# Nanobody recognition of a Bacillota nucleotidyltransferase domain

The target is a nucleotidyltransferase domain-containing protein from Bacillota.

Target sequence: MSKEVVQVRILELNHILEELRSALCHIFGNKLNHIWLYGSYARGDNDEESDLDILALVDLSKNELAAYRREVSDLSSELDLQYGVLLSIKLQDTETFHRYSDSLPFFQNVIKEGISIV

Starting nanobody, numbered sequentially along the chain: QVQLQESGGGLVQAGGSLRLSCAASGRTSSTYAMGWFRQAPGKEREFVATVIVSNGLTVYADFVKGRFTLSRDNAKNMVYLQMNSLKPEDTAVYYCGALERPGGLFSPELVDYWGQGTQVTVSS

Predicted complex (target, then binder):
């Protein structure tokens, strides 16, 4: 892999994540509790087919979160198209995350290996 | 197995800039992340900035506030910390650290290799 290709991809990842953080902050405002990057990108073993896995913790109920799925899906599609990535954004209510963070393997794995970008 | 050598520390007046360098040598192919930590007198070593070497994801401590920039030269196994707008509270020994495994990005306790440190002193 050439230096130029590697440097371009490095700059794009950090830029993509900052743009994502800003957009989620715009959508959820002060209800946005936390954004976790997890999966292969957080572990550093990602490839060109890997999803960019995001867990957004939001201080809203499950029912309230359902109303945002279309808007977040549209954001994901826009960034996917713009940057050629495979964003996978999961919305999670903060209450459920904290209630099960010590018992559900998925939440435990996010805490253990994830990287907080908020 | 990995040796880290810091350079670039020194004495600088408040508002000034320094650029720290860290050269990695030895068996570097298994390195997950490299970065900078610092330790002020009487304080514990704390996270400053780290980069995942394979994909370039860079994470900064909150106190950086855009004043420091981490960069990496993959071909030379070099990591740089450009420190601008330095304040007296930035005075510390700065350590280069390397991690072989995920899960220790912010935790000095989980860093696998340390350099010997370089002193940064910021006078008012």
């Amino acid at each position: 892999m050439s230096k130029e290709v590697v440097q371009v991809r490095i700059l794009e990842l950090n830029h993509i994540l900052e743009e994502l953080r800003s957009a989620l902050c715009h959508i959820f405002g002060n209800k946005l509790n936390h954004i976790w990057l997890y999966g292969s990108y957080a572990r550093g073993d990602n490839d060109e087919e890997s999803d960019l896995d995001i867990l957004a913790l939001v201080d809203l109920s499950k029912n309230e979160l359902a109303a945002y799925r279309r808007e977040v899906s549209d954001l994901s599609s826009e960034l996917d198209l713009q940057y050629g990535v495979l964003l996978s954004i999961k919305l999670q209510d903060t209450e459920t995350f904290h209630r099960y963070s010590d018992s559900l393997p998925f939440f435990q794995n996010v805490i253990k290996e994830g990287i907080s970008i908020v | 197995q990995v040796q880290l050598q810091e350079s670039g520390g020194g004495l600088v007046q408040a508002g000034g800039s320094l650029r720290l360098s860290c050269a990695a040598s030895g068996r570097t192919s298994s390195t997950y992340a490299m970065g900078w930590f610092r330790q002020a007198p009487g304080k514990e070593r704390e996270f400053v900035a780290t980069v995942i070497v394979s994909n370039g994801l860079t994470v900064y401590a909150d106190f950086v506030k855009g004043r420091f920039t981490l960069s990496r030269d993959n071909a030379k196994n070099m990591v740089y910390l450009q420190m601008n707008s330095l304040k007296p509270e930035d005075t510390a020994v700065y350590y280069c650290g390397a991690l072989e495994r995920p899960g220790g990005l912010f935790s000095p306790e989980l860093v696998d290799y340390w350099g010997q440190g370089t002193q940064v002193t910021v006078s008012s």

All structures and changes in binding described here are computed predictions, unconfirmed by measurement.

## 1. Leu57 to Ile

The binder's Leu57, in CDR2, rests against target Ile115. The Ile57 variant is predicted to bind more avidly than the starting design, and becomes the incumbent, the design to beat.

Ile57 lies instead against target Leu17, Leu37 and Tyr41, while binder Asn55 loses its contact with target Leu13. Moving the side chain's branch closer to the backbone apparently improves its fit to this hydrophobic patch.

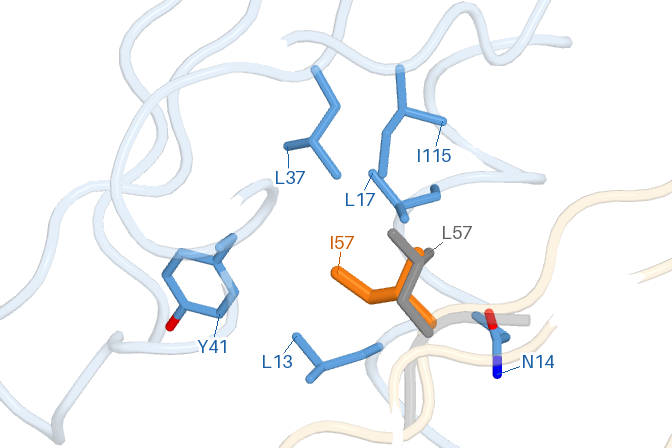
Leu57 to Ile near target Leu17, Leu37, Tyr41 and Ile115, with the old side chain gray, the new one orange and target residues blue. Dashes in these pictures mark polar contacts in a single prediction; the text counts only contacts that most of the models share.

## 2. Ile52 to Glu

The binder's Ile52, also in CDR2, packs against target Ala42 and Ile115. The predicted effect of Glu here is that binding gets much weaker, so the incumbent stays.

The candidate has no reliable docked structure. A carboxylate between nonpolar side chains would probably shed water without gaining a compensating partner.

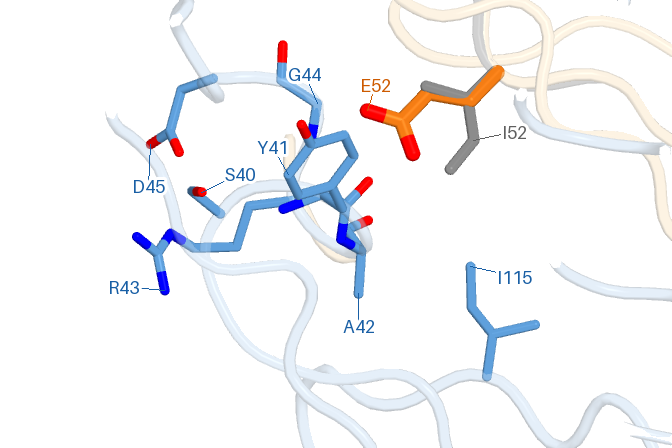
Ile52 to Glu, overlaid on the earlier pose near target Ala42 and Ile115.

## 3. Gly56 to Ala and Ile57 to Val

In CDR2, the backbone of Gly56 hydrogen-bonds to target Asn14, and Ile57 covers target Leu17, Leu37 and Tyr41. With both mutations, the binder is predicted to bind far less strongly, and neither is kept.

No dependable pose emerges. Ala may restrict a backbone that needs glycine's freedom, and Val may underfill the hydrophobic patch, but their effects cannot be separated.

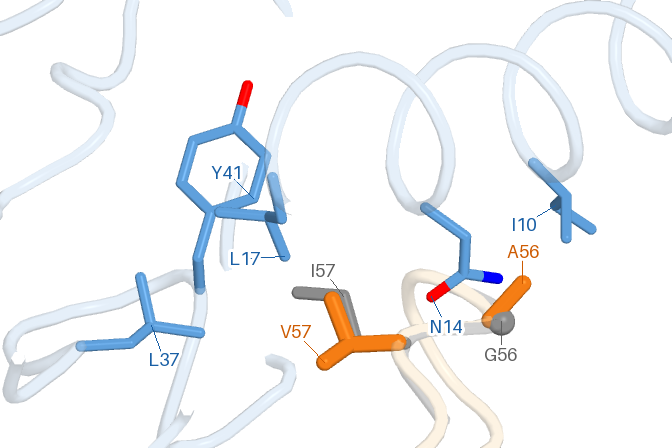
Gly56 to Ala and Ile57 to Val, overlaid on the earlier pose near target Asn14, Leu17, Leu37 and Tyr41.

## 4. Leu105 to Val

The binder's Leu105, in CDR3, leans on target Ile115. The Val105 variant is expected to bind far less avidly than the incumbent and is set aside.

Its placement on the target is uncertain. Val is shorter but still hydrophobic, and the contacts do not explain so large a loss in this background.

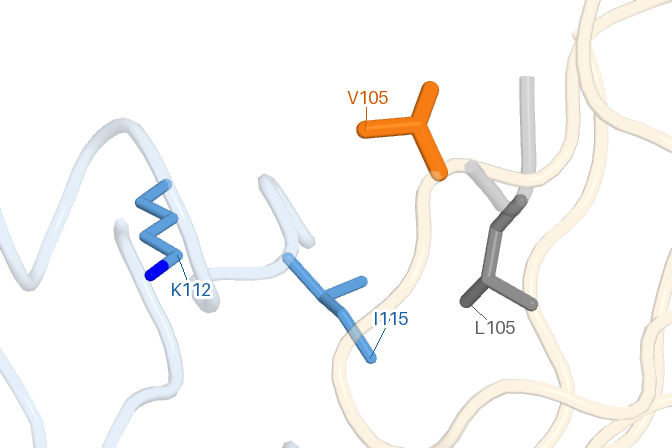
Leu105 to Val, overlaid on the earlier pose near target Lys112 and Ile115.

## 5. Gly56 to Arg and Pro102 to Leu

The binder's Gly56 makes the backbone bond to target Asn14, while Pro102 in CDR3 sits against target Arg43. The computed effect of the pair is much weaker binding, and the incumbent stands.

The complex cannot be modelled with confidence. Arg adds bulk where the backbone approaches the target, and Leu removes proline's rigidity; either could unsettle its loop.

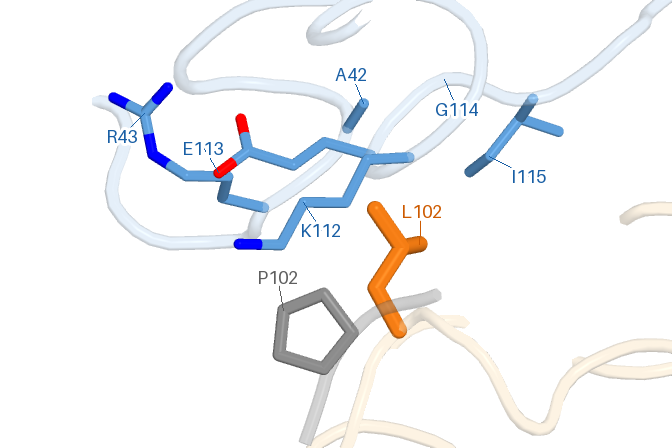
Pro102 to Leu, overlaid on the earlier pose near target Ala42, Arg43 and Ile115.

## 6. Gly56 to Thr and Gly103 to Asp

This candidate replaces the binder glycine bonded to target Asn14 and another, in CDR3, that grazes target Lys112. So mutated, the binder is expected to bind far less strongly, and both glycines stay.

Although Asp could in principle pair with that lysine, no convincing pose supports this. Losing either glycine may strain a loop.

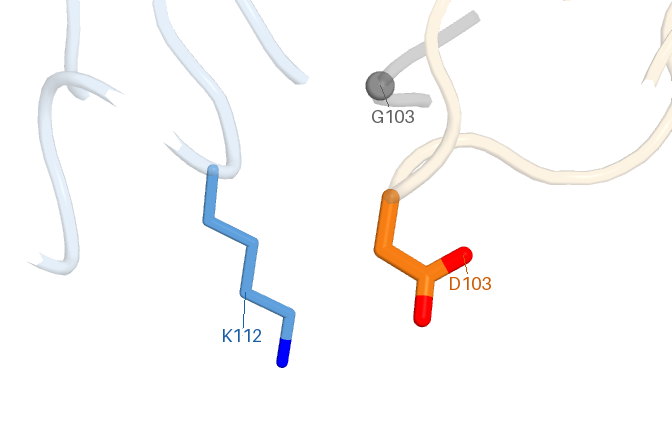
Gly103 to Asp, overlaid on the earlier pose beside target Lys112.

## 7. Ile52 to Ala

Here the mutation falls on the binder side chain that spans target Ala42 and Ile115. The Ala52 variant is predicted to bind far less avidly than the incumbent, which remains.

No clear binding mode is found. Since Ala brings no charge, the result suggests that the position also needs isoleucine's volume and shape.

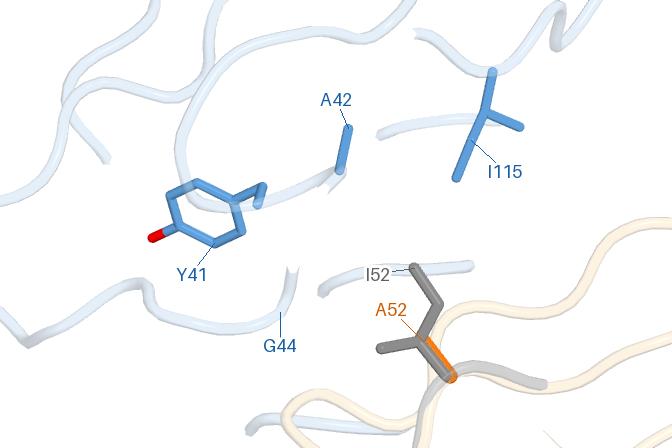
Ile52 to Ala, overlaid on the earlier pose near target Ala42 and Ile115.

## 8. Phe106 to Ile

The binder's Phe106, in CDR3, only brushes target Ile115 and Ser116. The expected effect of Ile is that binding gets much weaker, and it is not adopted.

The candidate's docking is unreliable, which such light contacts do not account for. Branching next to the backbone may disturb the shape of CDR3.

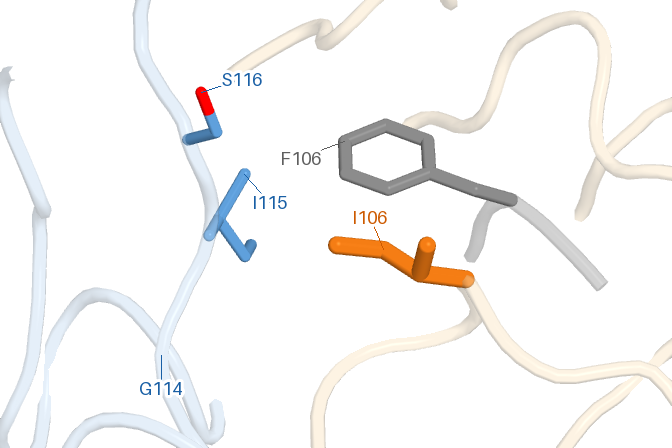
Phe106 to Ile near target Gly114, Ile115 and Ser116.

## 9. Tyr32 to Lys and Ile52 to Leu

Tyr32, in CDR1, hydrogen-bonds to the backbone of target Ala42 and lies against target Arg43; binder Ile52 touches target Ala42 and Ile115. With these mutations, the binder is predicted to bind far less strongly, so both are dropped.

There is no trustworthy pose. Lys would replace an aromatic ring with a positive charge beside the arginine, and Leu alters the shape at position 52. Either may be responsible.

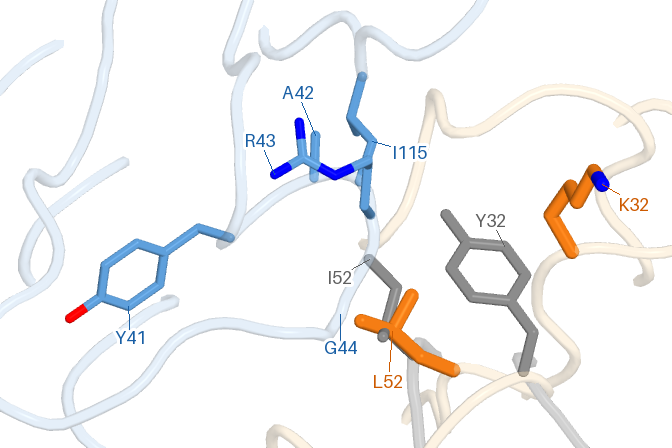
Tyr32 to Lys and Ile52 to Leu near target Ala42, Arg43 and Ile115.

## 10. Ser54 to Asn and Phe106 to Arg

Ser54, in CDR2, hydrogen-bonds to the backbone of target Gly44, and binder Phe106 skims target Ile115 and Ser116. The double variant is expected to bind more avidly than the incumbent, and replaces it.

Asn54 preserves the bond to Gly44. Arg106 lies along target Ser116 and hydrogen-bonds to its backbone. A long hydrogen-bond donor plausibly suits this target loop, though the gain belongs to the pair.

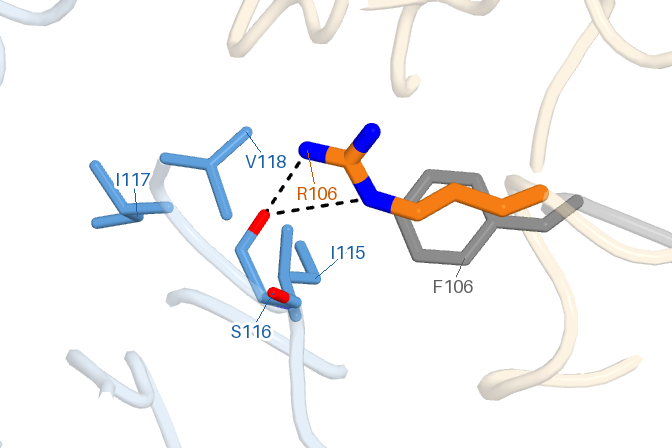
Phe106 to Arg near target Ile115, Ser116 and Ile117.

## 11. Ile57 to Val, Leu105 to Glu and Arg106 to Tyr

The incumbent's Ile57 now contacts target Leu13 as well as Leu17, Leu37 and Tyr41. Its Leu105 meets target Ile115, and its Arg106 bonds to target Ser116. The predicted effect of the three mutations is much weaker binding, and none is retained.

The candidate finds no settled position. Reduced packing at 57, a charge against Ile115 and loss of the arginine's bond could each contribute.

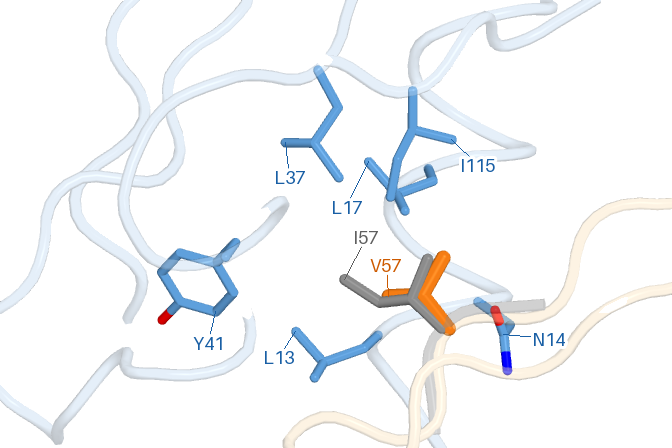
Ile57 to Val, overlaid on the earlier pose near target Leu13, Leu17, Leu37 and Tyr41.

## 12. Ile57 to Tyr and Arg106 to Leu

The binder's Ile57 occupies the patch around target Leu17, and its Arg106 engages the backbone of target Ser116. With both replaced, the binder is expected to bind far less strongly, leaving the incumbent in place.

The modelled arrangement is doubtful. Tyr may be too large for the patch, and the side chain of Leu cannot donate a hydrogen bond.

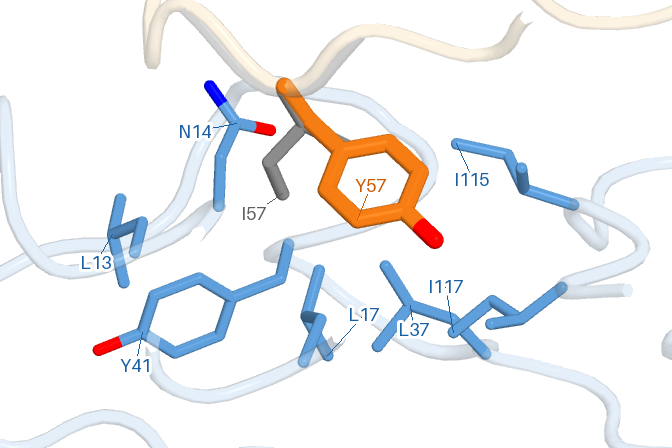
Ile57 to Tyr, overlaid on the earlier pose near target Leu13, Leu17, Leu37 and Tyr41.

## 13. Val53 to Trp

The binder's Val53 lies in CDR2 but has no persistent contact with the target. The Trp53 variant is predicted to bind about as well as the incumbent, which is retained.

Trp makes no lasting contact either. Its large ring presumably points away from the interface, where extra hydrophobic surface earns nothing.

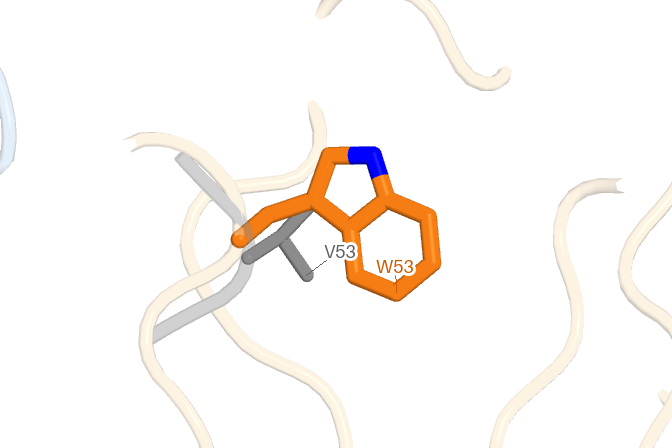
Val53 to Trp, with no target residue near enough to be drawn.

## 14. Ile57 to Leu

This mutation restores the binder's original residue where Ile contacts target Leu13, Leu17, Leu37 and Tyr41. The computed effect is that binding gets weaker, so Ile57 stays.

Leu keeps the contacts with the target leucines but trades Tyr41 for Ile115. As in the first candidate, the comparison points to shape, since the two isomers are similarly hydrophobic but only Ile packs against Tyr41.

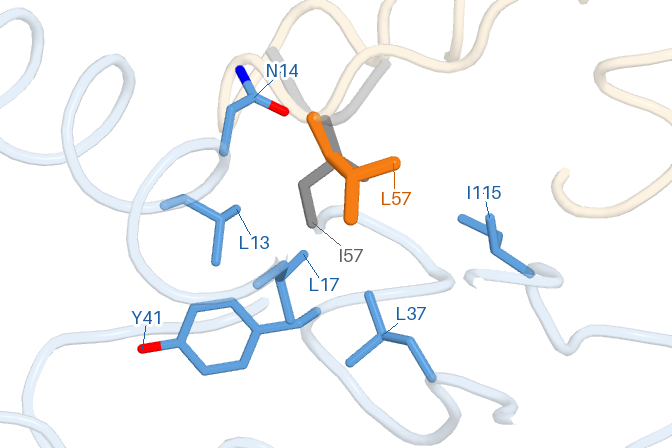
Ile57 to Leu near target Leu13, Leu17, Leu37, Tyr41 and Ile115.

## 15. Ile57 to Lys and Arg106 to Thr

These mutations replace the binder's contact with the target's leucine-rich patch and its bond to target Ser116. Carrying both, the binder is predicted to bind far less strongly, and the incumbent holds.

No credible complex results. Lys would bring charge into nonpolar surroundings, while Thr is probably too short to reach the Ser116 backbone.

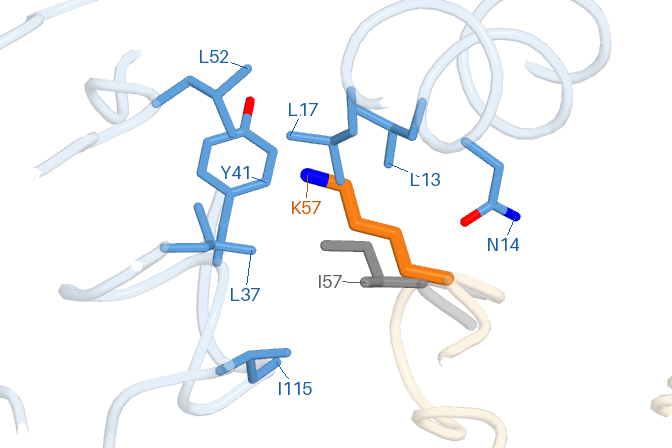
Ile57 to Lys, overlaid on the earlier pose near target Leu13, Leu17, Leu37 and Tyr41.

## 16. Thr31 to Ile, Leu105 to Val and Leu110 to Pro

Neither Thr31 in CDR1 nor Leu110 in CDR3 touches the target consistently, whereas binder Leu105 rests on target Ile115. The triple variant is predicted to bind more avidly than the incumbent, and takes its place.

Val105 keeps the Ile115 contact, Ile31 and Pro110 make no stable contacts, and binder Ile52 loses touch with target Ala42. These contacts do not explain the gain. Val105 fared badly alone in the fourth candidate, so context seems to matter: Pro110 might reshape CDR3, or the Asn54 and Arg106 acquired since might help.

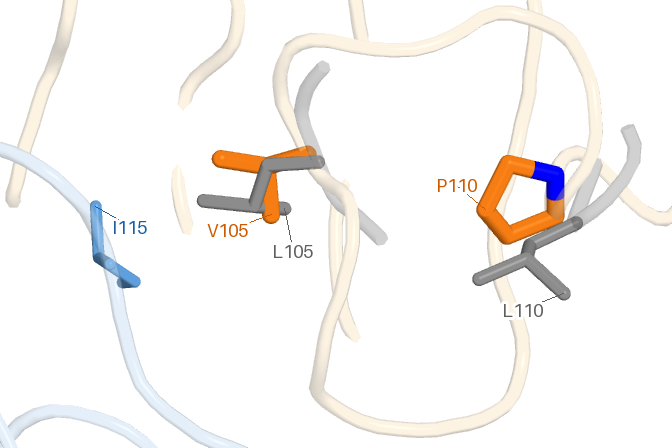
Leu105 to Val and Leu110 to Pro, shown with target Ile115.

## 17. Tyr32 to His and Gly56 to Met

The binder's Tyr32 bonds to the backbone of target Ala42 and packs against target Arg43, while its Gly56 bonds to target Asn14. The expected effect of the pair is that binding gets much weaker, and both mutations are discarded.

His32 still meets Arg43 but lacks the hydrogen bond, presumably because it is shorter. Met56 keeps the Asn14 bond and adds contact with target Ile10. That addition apparently cannot offset the lost bond, the lost glycine, or both.

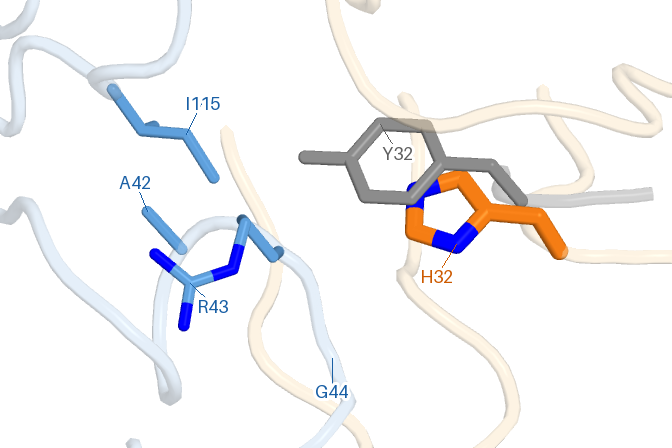
Tyr32 to His near target Ala42, Arg43 and Gly44.

## 18. Ile52 to Phe

The incumbent's Ile52 packs against target Ile115 alone. With Phe here, the binder is expected to bind far less strongly, so Ile52 remains.

The candidate cannot be placed reliably. A rigid ring probably crowds the site, which fits the poor showing of smaller and charged replacements if the space closely matches isoleucine.

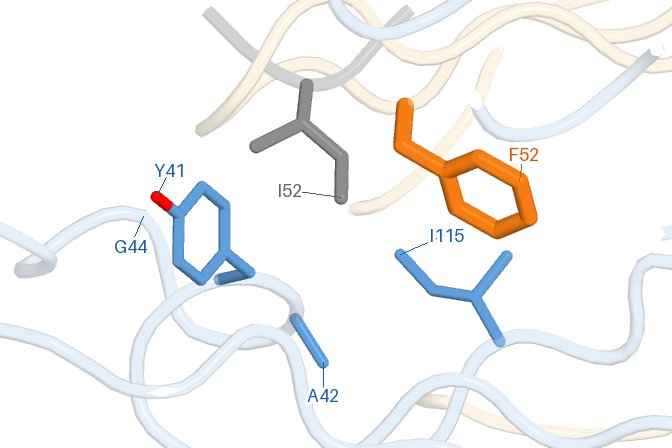
Ile52 to Phe near target Tyr41, Ala42, Gly44 and Ile115.

## What the target asks of a binder

The best design is the sixteenth candidate, carrying Ile31, Asn54, Ile57, Val105, Arg106 and Pro110. It is predicted to bind far more strongly than the starting nanobody, although its modelled interface is only moderately confident.

Final sequence: QVQLQESGGGLVQAGGSLRLSCAASGRTSSIYAMGWFRQAPGKEREFVATVIVNNGITVYADFVKGRFTLSRDNAKNMVYLQMNSLKPEDTAVYYCGALERPGGVRSPEPVDYWGQGTQVTVSS

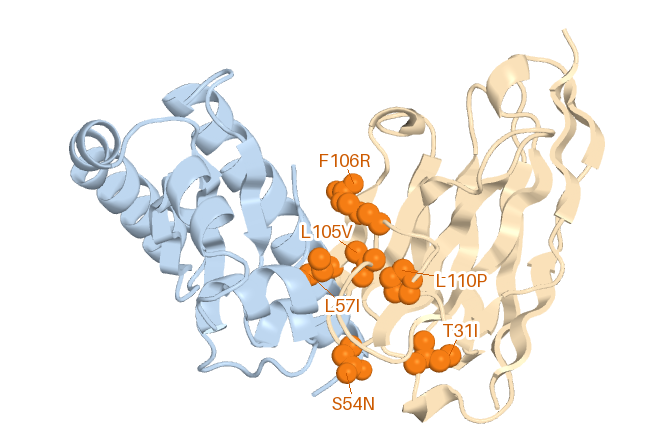
The final complex, with the target pale blue, the binder pale orange and side chains that differ from the start as orange spheres.

The predictions favor closely fitted aliphatic side chains on the target's nonpolar surfaces. Binder position 57 prefers Ile against target Leu13, Leu17, Leu37 and Tyr41. Binder Ile52, Val59 and Val105 gather around target Ile115; position 52 accepts none of the replacements tried, and the choice of Leu or Val at 105 depends on context.

They also favor hydrogen bonds to the target's backbone: from binder Tyr32 to Ala42, Asn54 to Gly44, Asn55 to Tyr41 and Arg106 to Ser116. Binder Asn55 also bonds to target Asn46, the backbones of binder Gly56 and Thr58 hold target Asn14, and binder Tyr32 and Pro102 lie against target Arg43.

The predictions disfavor charge or altered size at binder positions 52 and 57, and replacement of Tyr32, Gly56 or Arg106, although only position 52 among these was tested with such changes in isolation. Added bulk away from the interface, as at binder position 53, brings no predicted benefit.